# Mutating a minibinder against a GNAT family acetyltransferase

The target was an acetyltransferase (GNAT) family protein.

Target sequence: MALQLIDYQHQYQPYFEKLNKAWLEKYFTVEPLDKWVLENPEEALLQHGGKIYFVTLNGAIVGTVALRFIEDGVYEMTKMAVDFNCHGAGAGQFLCQSAIDKAREMGMEKLMLWSNRVLENAIHIYRKLGFIEVPVVKGAYGRADIQMEINFK

Starting minibinder: MAKRKKLTKKQREESRKVIREFYRELLSTDLSDEDLIFAYLLYDKLMFDNFTKEEVREIYEEFKKNGKEKTKELLRKLAKQ

Backbone model:
């Protein structure tokens, strides 16, 4: 199976929206901020140096992740979603590792995330790839109950 | 988007502390959907731009008092300085 990372292009916005909405509807709910961010990713995520990536499996987009600017040297890994029909191909781990690699290439000092403990498989991947749990600082989304980070320096 | 003149490292850290404090305060209140979205965008703009801590306080107090449209007007005024 051939997994590849590709950069965001405007034509891929519907995949960013669809994958994330499907994931949120399965585990949580689409909150108003989610809806706006997913429908307006250029303004919400890209305009201040953020990034959006997709993973393809044999040329088909099967997952996505965003790196959101927080402050100089600090980014959030957010809006990570993988097609539910793609389990067993390692797309989630590939996407997470790729986001970490891109953050390092960009010279980031820290990559952060917020998640929910119900997402046991995702949190396992995050720990495996070097994320460490830290005390939660309340964010913009009600669903988050765990905060993790990687420090590159 | 044009950046303002850079602050010193100390000044940026002071501004960031104020930005984080106001943002956390706003998120603890019962914001409308539009105001939540604006608060999100305002955080990103203030962390990216080079406003002093005094300007950051002025911007957040304007938002709290008069809402997002007056805050946009203030941001445009400060960007010209």
């Amino acid at each position: 199976m051939a997994l590849q990372l590709i950069d965001y292009q405007h034509q891929y916005q519907p995949y960013f929206e669809k994958l994330n909405k499907a994931w949120l509807e399965k585990y949580f709910t689409v909150e108003p901020l989610d809806k706006w961010v997913l429908e307006n990713p250029e303004e919400a995520l890209l305009q201040h140096g953020g990034k959006i990536y997709f993973v393809t499996l044999n040329g088909a987009i099967v997952g996505t992740v965003a790196l959101r600017f927080i402050e100089d040297g600090v980014y959030e890994m957010t809006k990570m979603a993988v097609d539910f029909n793609c389990h067993g191909a390692g797309a989630g781990q590939f996407l997470c590792q790729s986001a970490i690699d891109k953050a390092r290439e960009m010279g980031m000092e820290k990559l952060m995330l917020w998640s929910n403990r119900v997402l046991e498989n995702a949190i396992h991947i995050y720990r495996k790839l070097g994320f460490i749990e830290v005390p939660v600082v309340k964010g913009a989304y009600g669903r988050a109950d765990i905060q993790m980070e990687i420090n590159f320096k | 988007m044009a950046k303002r003149k850079k602050l010193t490292k100390k000044q940026r850290e002071e501004s960031r502390k104020v930005i984080r404090e106001f943002y956390r305060e706003l998120l603890s209140t019962d914001l409308s959907d539009e105001d939540l979205i604006f608060a999100y965008l305002l955080y990103d703009k203030l962390m990216f731009d080079n406003f002093t801590k005094e300007e950051v306080r002025e911007i957040y107090e304007e938002f709290k008092k008069n809402g997002k449209e007056k805050t946009k007007e203030l941001l445009r005024k400060l960007a010209k300085q």

All structures and binding changes described here were computed from modelled interfaces, not measured.

## Trial 1: R to F at position 16 and Y to H at position 43

The starting design was the first parent sequence. Its R16, in helix 1, formed salt bridges with target E71 and D72, while its Y43, in helix 2, lay against target I70. With both mutations, predicted affinity fell sharply, and the binder could not be placed reliably. Phenylalanine offers acidic neighbours no polar partner, but either mutation could have been responsible.

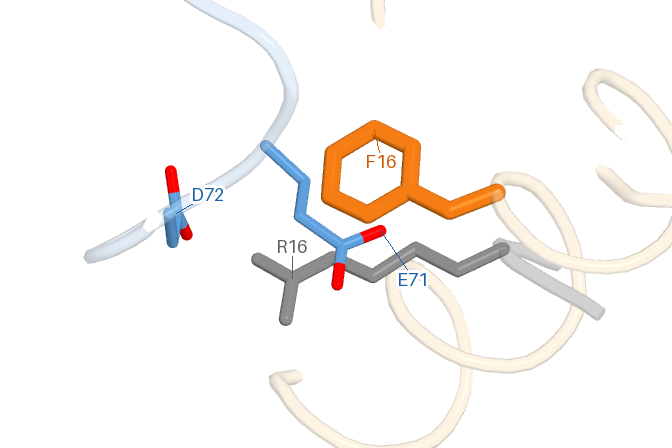
R to F at position 16 beside target E71 and D72, with the old side chain gray, the new one orange and target residues blue. In every panel, a dashed line is a polar contact in that particular model; the description keeps to bonds found in a majority of the models.

## Trial 2: Y to F at position 23 and D to S at position 33

Binder Y23, in helix 1, grazed target A140, and binder D33, in helix 2, rested on target P32. Predicted affinity held about level, so the parent sequence stayed. S33 still met the proline, suggesting that this contact needed no charge. F23 made no consistent contact, and binder L27 lost target G139 and A140.

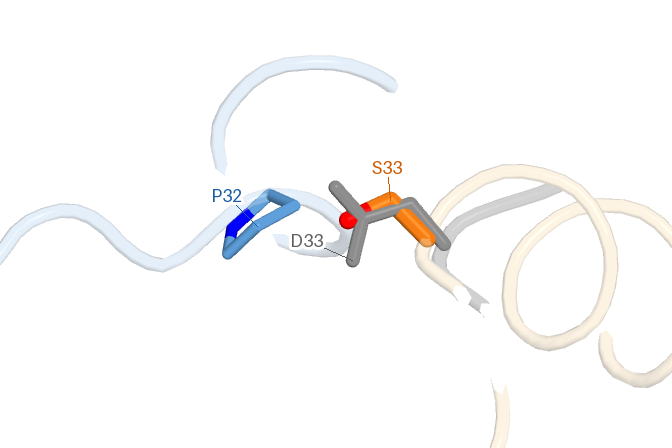
D to S at position 33, with target P32.

## Trial 3: R to N at position 24

Binder R24 reached from helix 1 to target V137. The mutation left predicted affinity essentially unchanged and was not kept. The shorter asparagine only brushed the target loop from K138 to A140, so the arginine had probably contributed little.

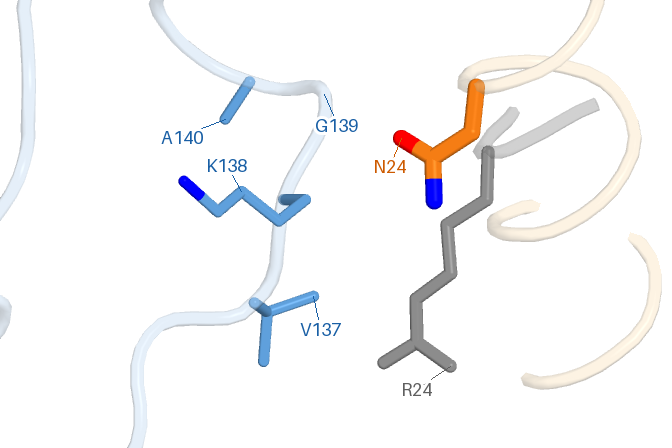
R to N at position 24, with target V137 through A140.

## Trial 4: I to L at position 37 and F to L at position 48

In binder helix 2, I37 contacted target W36, and F48 contacted target H48 and F69. A steep fall in predicted affinity followed, with no dependable binding arrangement. Both sites stayed hydrophobic, so shape may have mattered at one or both.

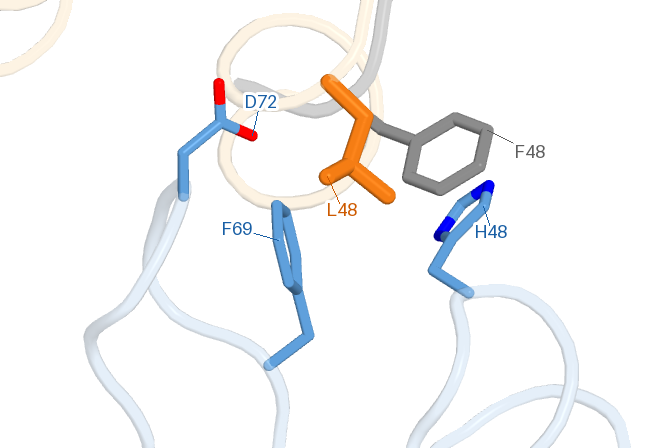
F to L at position 48, overlaid on the parent's pose, with target H48, F69 and D72.

## Trial 5: L to A at position 41

Binder L41, in helix 2, leaned on target W36. Predicted affinity rose, and this variant became the parent sequence. Alanine touched the tryptophan only lightly, while binder L36 and I37 gained contact with target L33. The smaller side chain may have let the helix settle better, although binder R12 and R16 lost salt bridges to target D72 and E71, respectively.

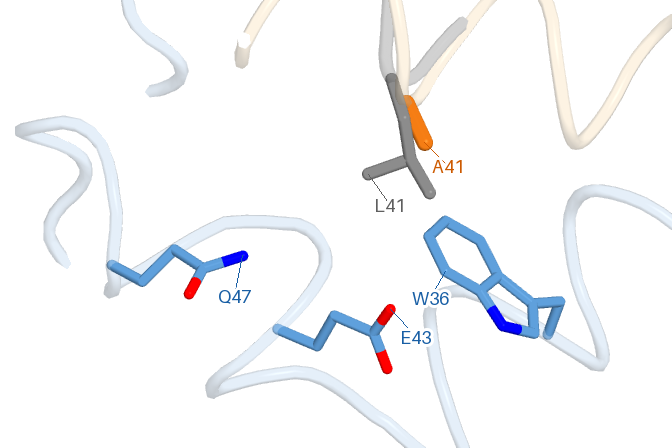
L to A at position 41, with target W36, E43 and Q47.

## Trial 6: L to M at position 27 and F to L at position 48

Binder L27, in helix 1, lay against target G139 and A140 and hydrogen-bonded to the K138 backbone. Binder F48 met target H48 and F69. The pair made predicted affinity fall far below the parent's. M27 merely skimmed G139, whereas L48 retained both partners, though binder M47 lost target F69. A poorer fit at either site could explain the result.

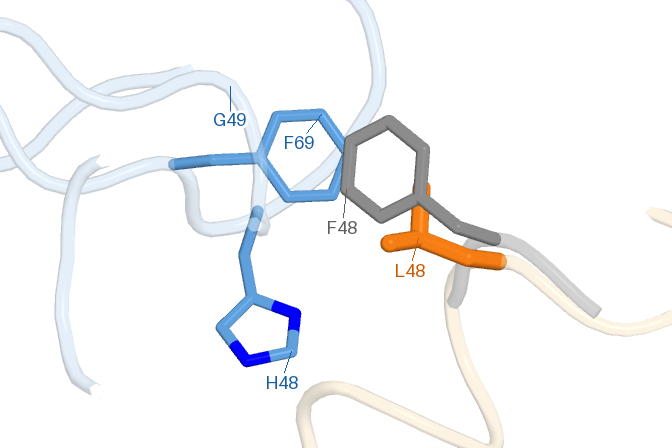
F to L at position 48, with target H48, G49 and F69.

## Trial 7: L to F at position 36

Binder L36, in helix 2, sat against target L33. Predicted affinity fell steeply, and no trustworthy pose emerged. The rigid ring may have been too bulky for this hydrophobic contact.

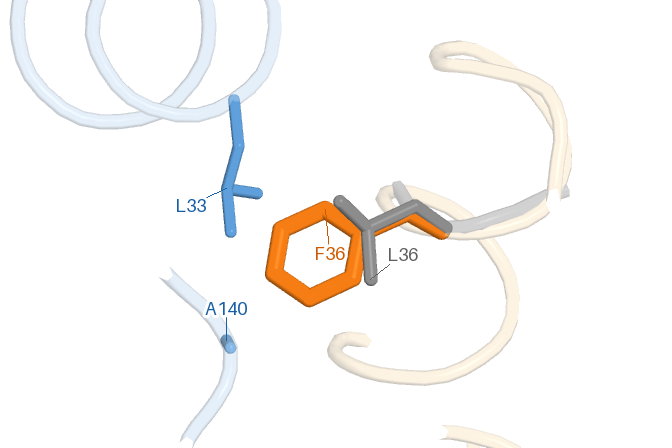
L to F at position 36, overlaid on the parent's pose, with target L33 and A140.

## Trial 8: F to Y at position 48

This mutation added a hydroxyl to the binder ring adjoining target H48 and F69. The fall in predicted affinity was large, and the binder's placement became uncertain. Perhaps the hydroxyl lacked room or a hydrogen-bonding partner.

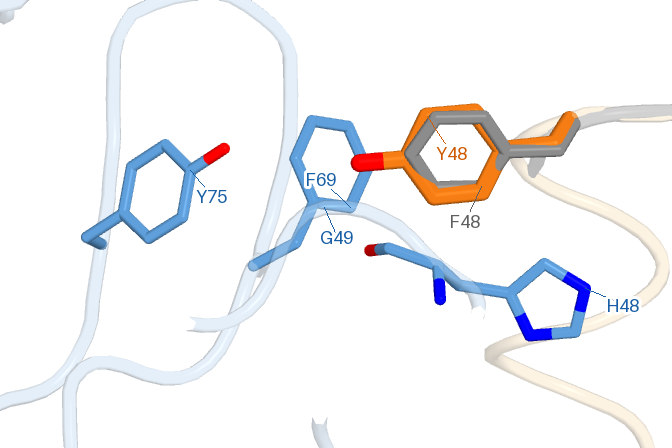
F to Y at position 48, overlaid on the parent's pose, with target H48, G49, F69 and Y75.

## Trial 9: K to R at position 45

Binder K45, in helix 2, made only glancing contact with target H48. With arginine there, predicted affinity fell sharply and no reliable complex was modelled. The charge was preserved, and so slight a contact did not explain the loss.

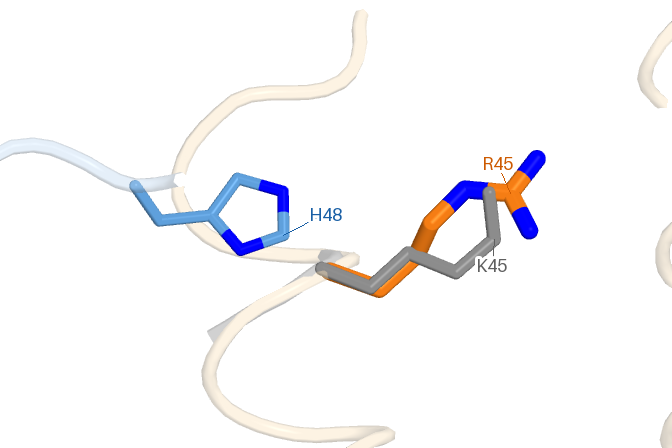
K to R at position 45, overlaid on the parent's pose, with target H48.

## Trial 10: D to E at position 33

This mutation lengthened the binder's acidic side chain beside target P32. Predicted affinity fell heavily, leaving the pose unresolved. Since serine had been tolerated, the site may have suited only short side chains.

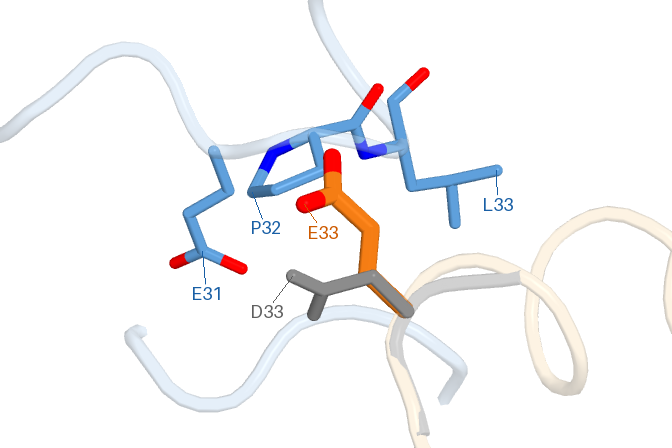
D to E at position 33, overlaid on the parent's pose, with target E31, P32 and L33.

## Trial 11: D to R at position 44

Binder D44, in helix 2, formed a salt bridge with target R68 and touched target H48. Reversing its charge brought a large fall in predicted affinity, with no convincing pose. An attraction to R68 had probably become a repulsion.

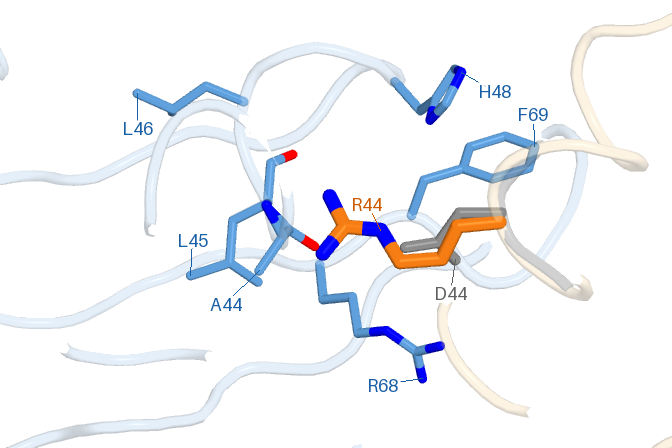
D to R at position 44, overlaid on the parent's pose, with nearby target residues including H48, R68 and F69.

## Trial 12: L to N at position 27 and K to L at position 45

Binder L27 lay along target K138 to A140, and binder K45 grazed target H48. Predicted affinity again fell a long way, and the binder found no clear position. Polar asparagine may have fitted the target loop poorly, but the two effects could not be separated.

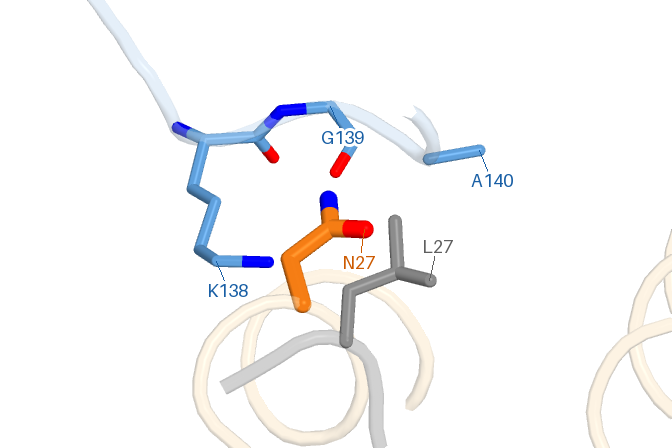
L to N at position 27, overlaid on the parent's pose, with target K138, G139 and A140.

## Trial 13: F to I at position 48

A branched side chain replaced the binder ring next to target H48 and F69. Predicted affinity fell severely, and the modelled placement was unreliable. Taken with the tyrosine result, this suggested a need for a flat, nonpolar ring.

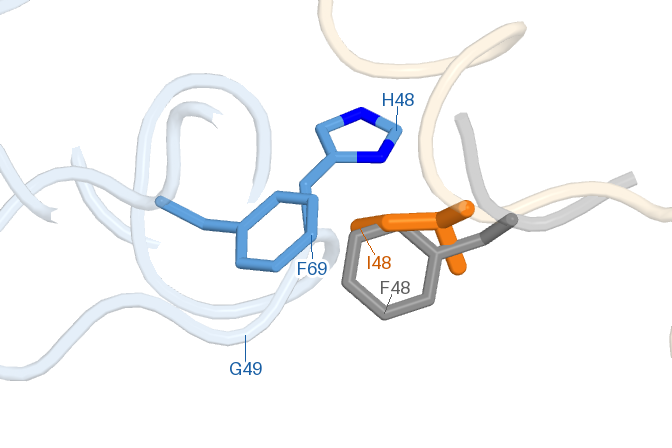
F to I at position 48, with target H48, G49 and F69.

## Trial 14: D to L at position 33

This mutation put a hydrophobic side chain where binder D33 met target P32. There was a steep fall in predicted affinity, without a credible pose. Leucine and glutamate both exceed aspartate in size, again pointing to limited room.

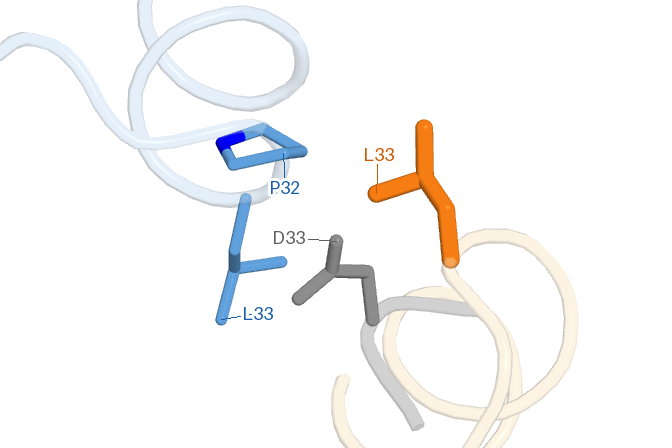
D to L at position 33, with target P32 and L33.

## Trial 15: Y to R at position 43 and D to E at position 49

Binder Y43 rested on target I70 and hydrogen-bonded to its backbone, while D49, in a binder loop, had no lasting target contact. Predicted affinity rose sharply, and both mutations entered the parent sequence.

R43 kept both interactions with I70, despite lying near the positive charge of target R68. E49 brushed target H48, binder K45 engaged that histidine more fully, and binder R12 regained its salt bridge to target D72. Arginine's length and hydrogen-bond donors may have suited the target strand, but neither mutation could be credited alone.

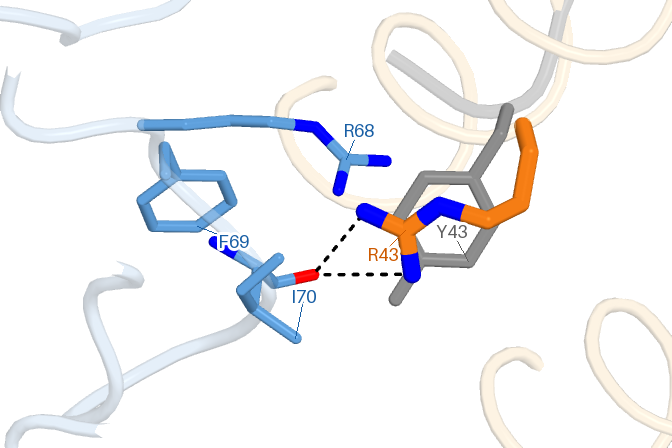
Y to R at position 43, with target R68, F69 and I70.

## Trial 16: R to Q at position 16

Binder R16 lay against target E71 and formed a salt bridge with it. Glutamine made predicted affinity rise and was carried into the parent sequence. Q16 contacted target E71 and D72, hydrogen-bonding to both the side chain and backbone of D72, and binder M47 gained contact with E71. Well-placed hydrogen bonds apparently outweighed the lost charge.

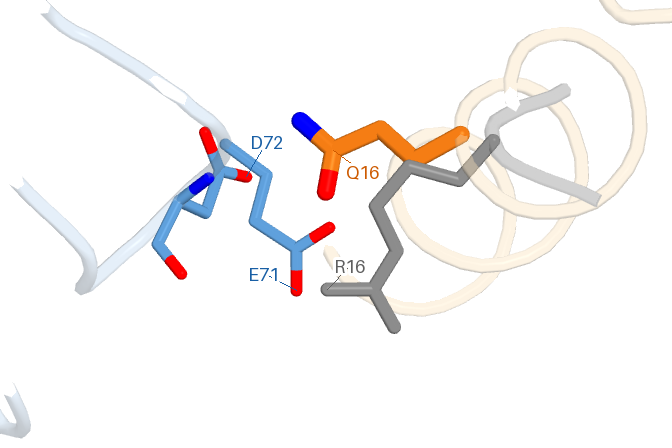
R to Q at position 16, with target E71 and D72.

## Trial 17: R to E at position 43

Binder R43, close to target R68, now hydrogen-bonded to the backbones of target F69 and I70 and lay against I70. Predicted affinity fell sharply with glutamate. E43 formed a salt bridge with R68 but gave up the F69 and I70 contacts, and binder D44 lost its own bridge to R68. The new charge pair probably just displaced an existing one, at the cost of the backbone bonds.

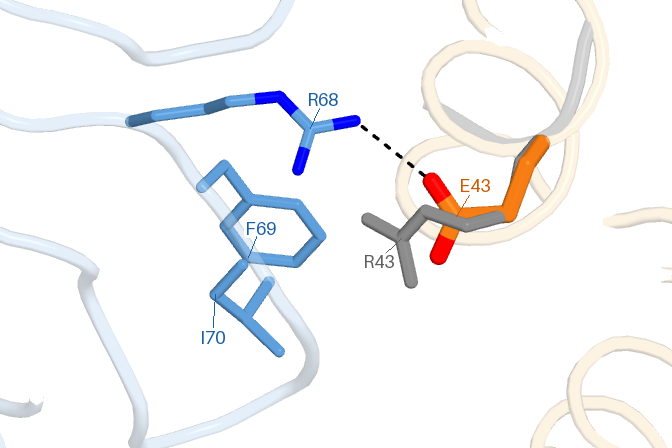
R to E at position 43, with target R68, F69 and I70.

## Trial 18: K to H at position 45

Binder K45 rested against target H48. The mutation caused a large fall in predicted affinity and was discarded. H45 still met H48, but binder Q16 and R43 lost their hydrogen bonds to the backbones of target D72 and F69, respectively. The ring may have shifted the binder, although the local contact did not show why.

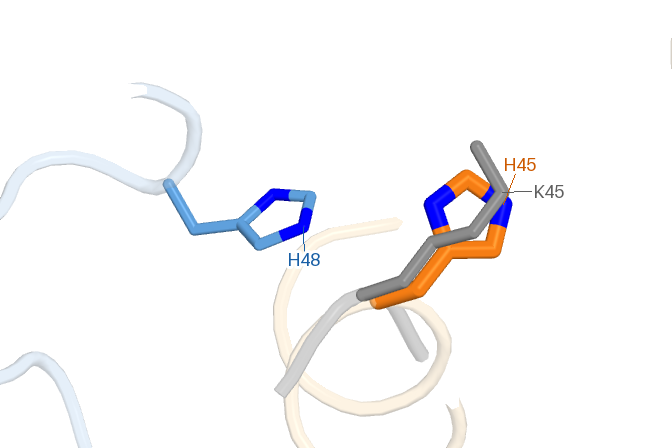
K to H at position 45, with target H48.

## The final design and what the target favored

The best design came from trial 16, with predicted affinity far above the start and a confidently modelled interface. It carried R to Q at position 16, L to A at position 41, Y to R at position 43 and D to E at position 49.

Final sequence: MAKRKKLTKKQREESQKVIREFYRELLSTDLSDEDLIFAYALRDKLMFENFTKEEVREIYEEFKKNGKEKTKELLRKLAKQ

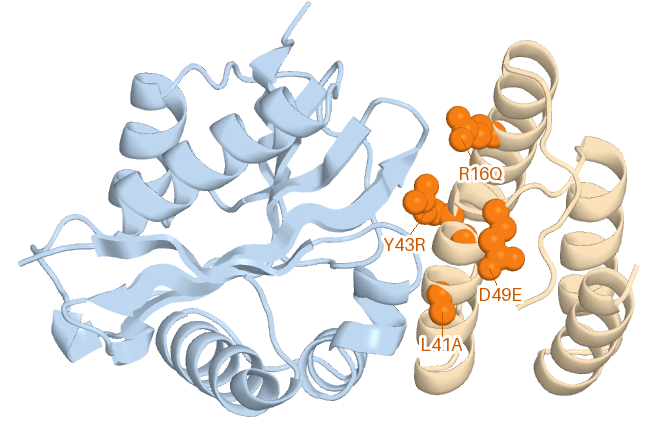
The final complex, with the target pale blue, the binder pale orange and the mutated side chains as orange spheres.

The predictions favored polar partners for target E71 and D72: glutamine at binder position 16, flanked by R12 and R20, which were never varied. Along target R68 to I70, they favored an acid at binder position 44 and backbone hydrogen bonding from position 43, best seen with R43 alongside E49.

The preferred hydrophobic contacts were closely fitted: binder F48 against target H48 and F69, and small A41 against target W36. Binder L27 met target G139 and A140, and binder I37 and Y40 covered target L33 and W36, though none of these three was tested alone.

The predictions argued against larger side chains at binder positions 33 and 36, an acid at 43, a positive charge at 44, and replacing K45 or F48, even with close chemical relatives.